Side-chain changes in a nanobody against a PaaI family thioesterase

The starting design is a 114-residue nanobody (VHH) that sets its three CDR loops against a mostly loop-built surface of a PaaI family thioesterase from Pseudomonadota. All structures and binding outcomes here are computer predictions, not measurements.

Target: MLALPEGYVPFHRSGPFLDLVGPLYERLDGDSLLLGLRVEDRHCNRRGFVHGGLLVTLADLVLGYNLVRRGGNGGGITVNLSTDFAGSARPGDWLEARADVQKASGSVAFANCYICVGERRIVRASGIFHIPAPRS

Starting binder: QVQLVESGGGLVQAEGSLRLSCLVSGDTIDKALLGWYRQAPGKQREFVARIFNEKYIEYADSVRGRFTISKDNSKKTLYLQMGSLQPEDTAVYYCRLKYRRGYWGQGTQVTVSS

Residues are numbered sequentially along each chain, not by an antibody scheme. The binder's Leu33 (CDR1) and Arg50, Phe52 and Tyr56 (CDR2) cover the target's Val9, Pro10 and His12. In CDR3, Arg96 and Lys98 hydrogen-bond to the target backbone from Phe11 to Arg13, while Tyr99, Arg100 and Arg101 lie against the region from Asp19 to Pro23. Each mutant is made from, and compared with, the best design so far, called the baseline.

1. The first mutant carries L33F, Y56Q and R101K. In the baseline, Leu33 rests on the target's Pro10 and His12, Tyr56 on Val9, and Arg101 on Asp19. After these changes, the binder is predicted to hold the target more loosely. No reliable pose emerges, so the new contacts are unknown. Added bulk at 33 or the missing ring at 56 could contribute, but the effects cannot be separated.

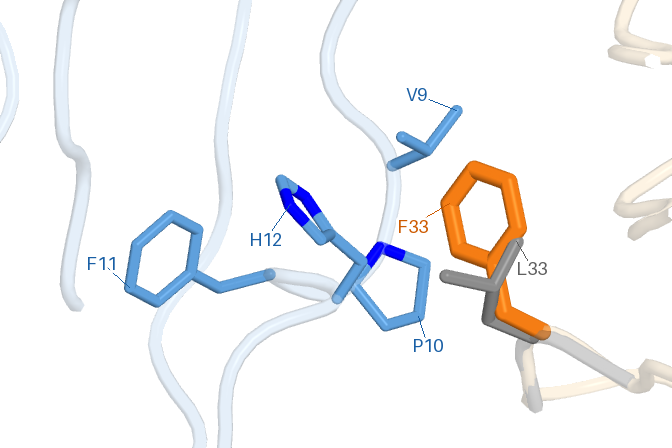
L33F, overlaid on the baseline pose by target Val9 to His12, with the old side chain gray, the new one orange and target residues blue. Each close-up shows one of several predicted models, with close polar atoms joined by dashes; the text goes by what most predictions agree on, which may be fewer bonds.

2. K31I, L33W and R101Y alter Lys31, which grazes the target's Pro10, along with Leu33 over Pro10 and His12, and Arg101 at Asp19. Following these changes, the binder is expected to bind less tightly. The pose shifts: Ile31 meets target Met1, Leu4 and Tyr25, Trp33 keeps only Pro10, and Tyr101 stays on Asp19. The binder's Lys98 gains a salt bridge to Asp19, but Arg50, Arg96 and Lys98 lose contacts with target Phe11 and His12. The new contacts apparently do not make up for the weakened grip on this loop.

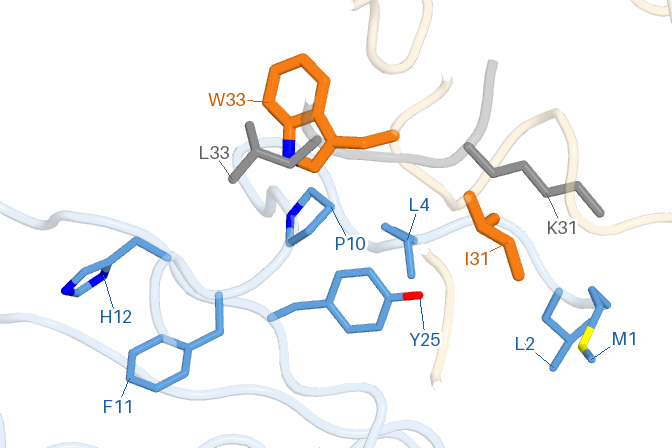
K31I and L33W with target Met1, Leu4, Pro10, His12 and Tyr25.

3. G102A adds a methyl group to a CDR3 glycine that only brushes the target's Ser14 and Asp19. For this mutant, the prediction is tighter binding, and it becomes the baseline. Ala102 touches the same residues just as lightly, so contacts do not explain the gain. Alanine allows fewer backbone conformations than glycine and may steady the loop.

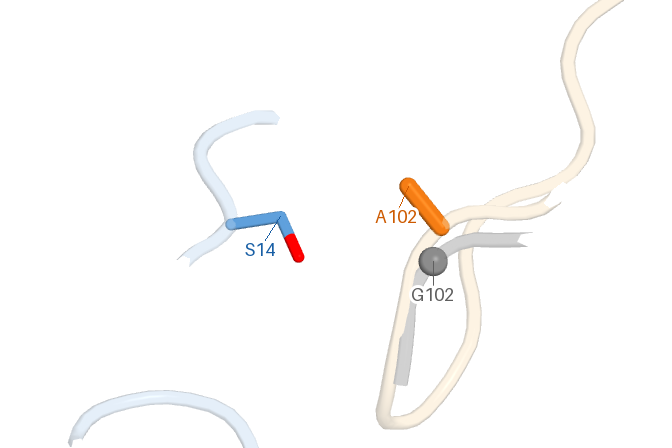
G102A beside target Ser14.

4. F52L and Y99N remove two aromatic rings. Phe52 lies on the target's Val9 and Pro10, and Tyr99 now hydrogen-bonds to target Tyr25. After the changes, the modelled hold is far looser, and the binder cannot be placed with confidence. Leucine may cover the valine and proline less well than a flat ring, and asparagine may fall short of Tyr25. Either could be responsible.

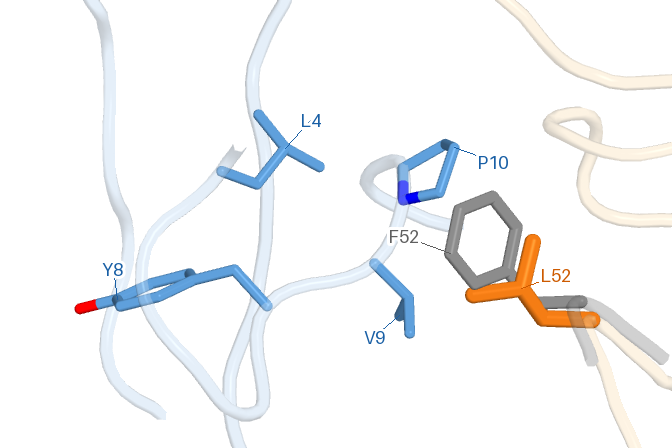
F52L with target Leu4, Tyr8, Val9 and Pro10.

5. R96S and K98D replace the CDR3 residues that hydrogen-bond to the target backbone, Arg96 at His12 and Lys98 at Phe11 and Arg13. Following this pair, the binder is predicted to bind much less tightly, with no dependable pose. Backbone carbonyls suit long, positively charged donors. Serine probably cannot reach them, and aspartate offers a negative charge and no side-chain donor.

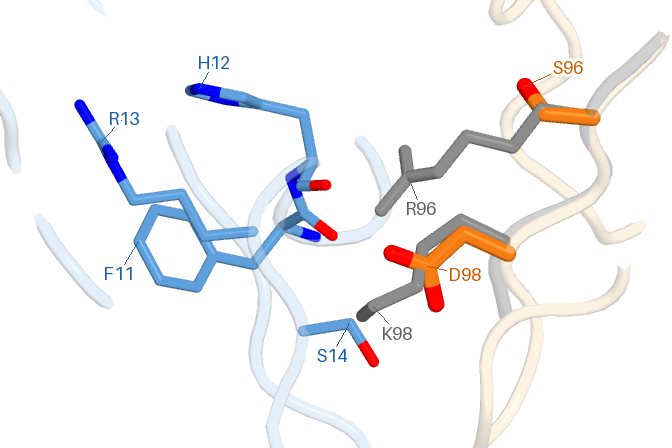
R96S and K98D, overlaid on the baseline pose by target Phe11 to Ser14.

6. This mutant combines L33V, R96Y and R100K. Leu33 and Arg96 both contact the target's His12, while Arg100 hydrogen-bonds to the backbone of Asp19, Leu20 and Gly22 and leans on Pro23. Here the computed binding is far weaker. Tyr96 retains a hydrogen bond to His12, but Val33 trades His12 for Val9, and Lys100 merely skims Asp19. The binder's Lys98 and Arg101 also lose packing. Lysine lacks arginine's broad array of donors, which may account for part of the loss.

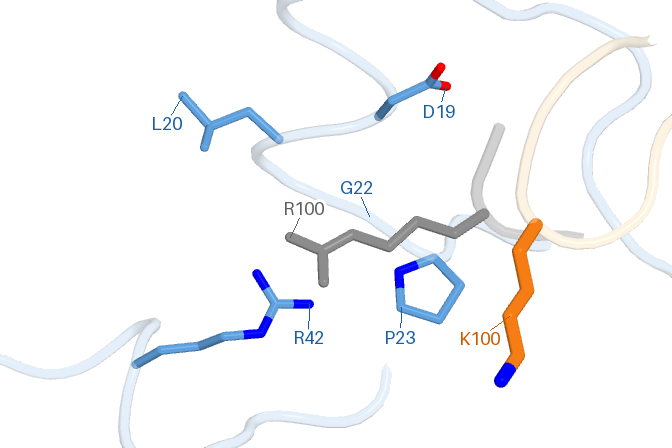
R100K with target Asp19, Leu20, Gly22, Pro23 and Arg42.

7. R50K, R96K and R100Y exchange three arginines. Arg50 lies against the target's His12, Arg96 bonds to that residue's backbone, and Arg100 spans Asp19 to Pro23, near the like charge of target Arg42. After these changes, the binder is expected to hold on far more loosely, and its position is unresolved. Keeping the charge at 50 and 96 while removing it near Arg42 is not enough, which suggests that arginine's shape and hydrogen bonding matter at one or more of these sites.

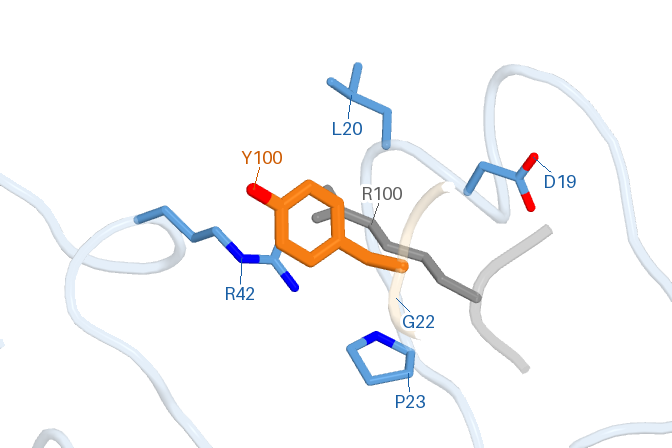
R100Y with target Asp19, Leu20, Gly22, Pro23 and Arg42.

8. L33R alone puts a long, charged side chain where leucine sits on the target's Pro10 and His12. Following this change, predicted binding is much less tight. Arg33 retains only Pro10, and the binder's Arg50 also loses His12, although Phe52 gains target Leu4. The site appears to need a compact nonpolar group that lets both 33 and 50 sit against the histidine.

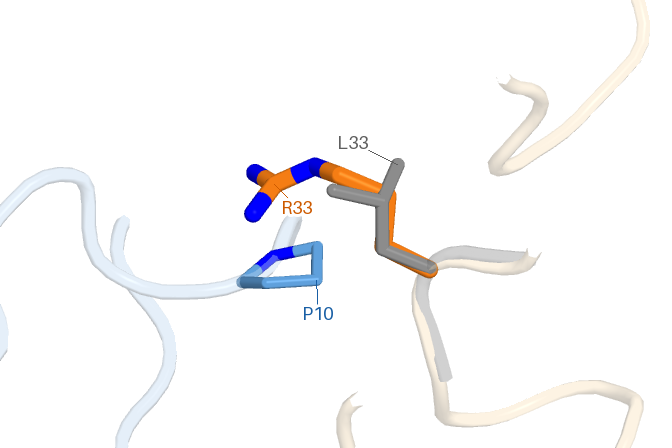
L33R by target Pro10, with the baseline binder overlaid on the mutant's pose.

9. L33F and R100K revisit the leucine over the target's Pro10 and His12 and the arginine along Asp19 to Pro23. For this pair, the model gives far weaker binding. Phe33 leaves Pro10 and contacts Val9, His12 and Glu26, while the binder's Tyr56 gains backbone hydrogen bonds to target Gly7 and Leu28. As in mutant 6, Lys100 makes only glancing contact, and Lys98 and Arg101 lose packing. The repetition points toward R100K loosening CDR3, though both mutants also change position 33.

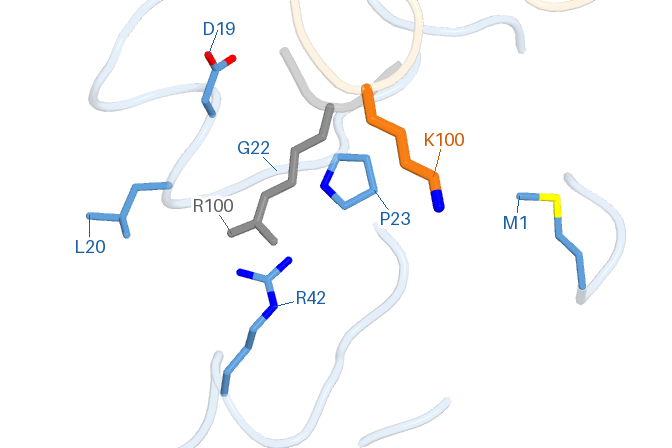
R100K with target Met1, Asp19, Leu20, Gly22, Pro23 and Arg42.

10. F52L, Y56T and A102S replace the two CDR2 rings on the target's Val9 and add a hydroxyl to the alanine near Ser14 and Asp19. After these changes, the predicted hold is far looser, and no trustworthy pose results. Reduced cover over Val9 and Pro10 is a plausible cause, in line with mutant 4, but the serine's share is unknown.

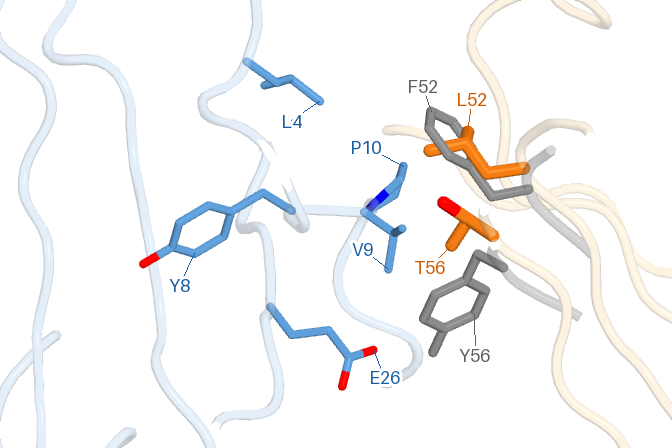
F52L and Y56T with target Leu4, Tyr8, Val9, Pro10 and Glu26.

11. R50E reverses the charge beside the target's His12, and Y56S removes the ring on Val9. Following both, the binder is expected to bind much less tightly, and the model settles on no clear placement. Both new side chains are shorter and probably leave gaps. Glutamate may also be unwelcome near the target's acidic Glu26.

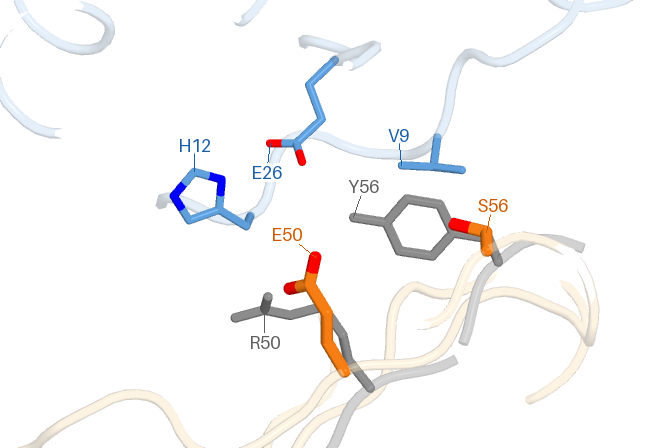
R50E and Y56S with target Val9, His12 and Glu26.

12. E54P and E58Q remove two negative charges from CDR2, at positions with no lasting target contact. For this mutant, the prediction is tighter binding, and both changes enter the baseline. Pro54 stays clear of the target and Gln58 just reaches Leu28. The binder's Tyr56 gains a hydrogen bond to target Glu26, while Lys98 and Arg100 give up some contacts. Proline may stiffen the loop, and the lost charges may ease the approach to Glu26, but neither change is tested alone.

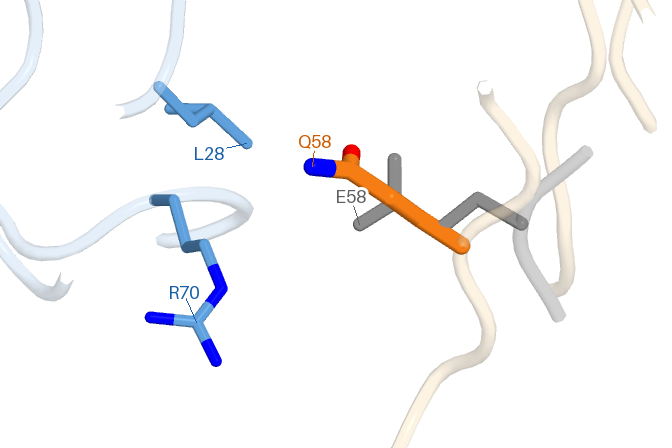
E58Q with target Leu28 and Arg70.

13. Y56K replaces a tyrosine that now lies across the target's Val9 and Leu28 and hydrogen-bonds to Glu26. After this change, the binder is predicted to hold on more loosely. Lys56 touches Gly7 and Val9, loses Leu28 and forms no salt bridge with Glu26. The binder's Arg100 recovers contacts with target Leu20 and Gly22, without offsetting the loss. Tyrosine seems to fit because it supplies both a nonpolar ring and a well-placed hydroxyl.

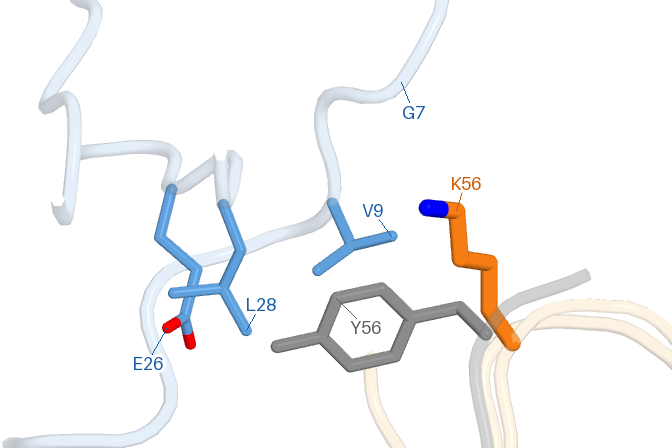
Y56K with target Gly7, Val9, Glu26 and Leu28.

14. L33D swaps the leucine against the target's His12 for a short acid. Following this change, the computed binding is far less tight, and the pose is uncertain. Burying a carboxylate here probably costs hydration without replacing leucine's packing. Taken with L33R, this suggests that the site tolerates neither charge.

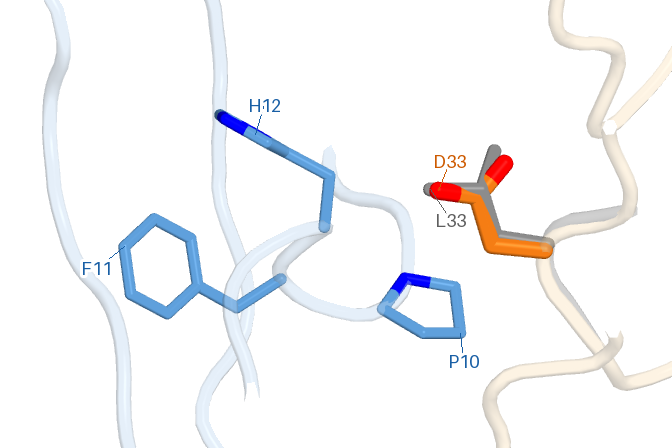
L33D, overlaid on the baseline pose by target Pro10, Phe11 and His12.

15. This mutant carries N53D, K55R and R101Y. Asn53 and Lys55 have no persistent target contact, and Arg101 now only grazes the target's Ser14 and Asp19. Here the modelled binding is tighter, and all three changes are kept. Arg55 forms a salt bridge with target Glu6, Tyr101 rests on Asp19, and Asp53 remains off the interface. The binder's Arg96 adds a hydrogen bond to Ser14, and Lys98 regains its packing against Phe11. The salt bridge and a better-seated CDR3 may both help. R101Y also appears in the weaker mutant 2, so it cannot be credited alone.

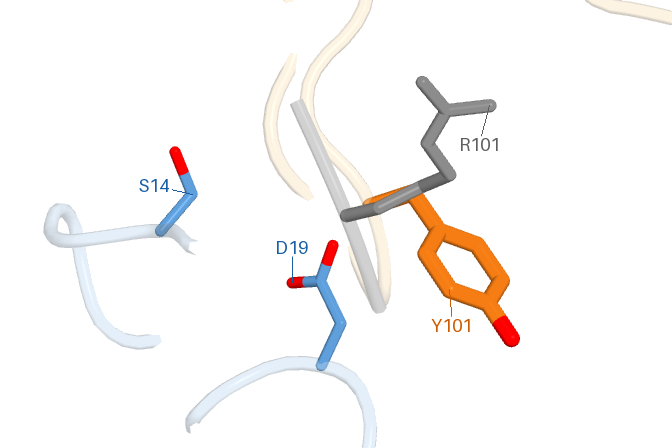
R101Y with target Ser14 and Asp19.

16. Y56R and R96S replace the tyrosine on the target's Val9, Glu26 and Leu28 and the arginine bonded to His12 and Ser14. After these changes, the binder is predicted to hold on far more loosely. Arg56 keeps only Val9 and, like lysine before it, does not pair with Glu26. Ser96 makes no stable contact, and the binder's Lys98 loses its packing against Phe11. Gains by Tyr99 at target Tyr25 and by Arg100 at Leu20 apparently cannot replace these anchors.

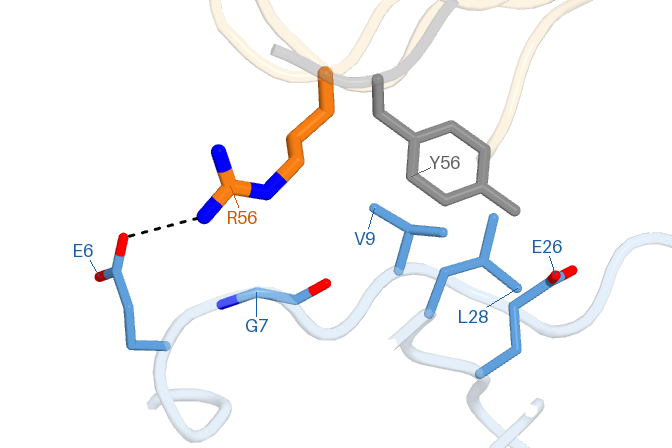
Y56R with target Glu6, Gly7, Val9, Glu26 and Leu28.

The best design overall is mutant 15, which carries N53D, E54P, K55R, E58Q, R101Y and G102A. Its interface is modelled with confidence, and it is predicted to bind far more tightly than the starting design.

Final binder: QVQLVESGGGLVQAEGSLRLSCLVSGDTIDKALLGWYRQAPGKQREFVARIFDPRYIQYADSVRGRFTISKDNSKKTLYLQMGSLQPEDTAVYYCRLKYRYAYWGQGTQVTVSS

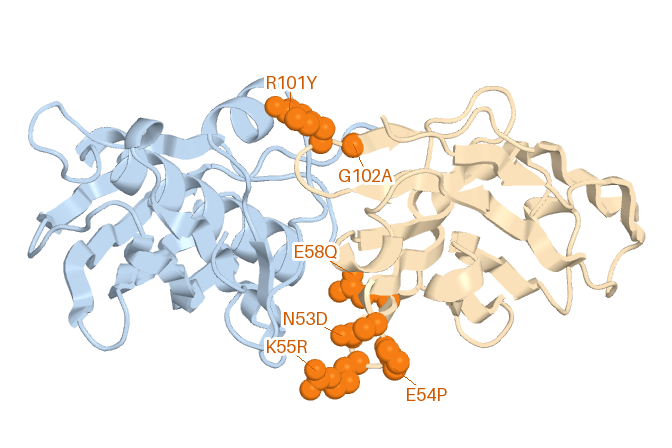
The final complex, with the target pale blue, the binder pale orange and side chains that differ from the start as orange spheres.

The predictions favor a binder that keeps a close grip on the target loop from Val9 to Ser14. They favor leucine at binder position 33 against Pro10 and His12, and tyrosine at 56 to cover Val9 and Leu28 and bond to Glu26. Single changes support both preferences. Combined changes also argue for keeping Phe52 over Val9 and Pro10, Arg50 on His12, the long donors Arg96 and Lys98 at the loop's backbone, and Arg100 by Pro23 despite the nearby target Arg42.

The predicted gains come from the margins of this core: alanine at 102, proline and glutamine together at 54 and 58, and a set of changes that places Arg55 at target Glu6 and Tyr101 on Asp19. The predictions disfavor charge at 33, a basic residue in place of Tyr56, and mutants that shorten the side chains bonding to the target backbone. Even seemingly conservative exchanges in the core, such as arginine to lysine or phenylalanine to leucine, appear only in mutants predicted to bind more weakly.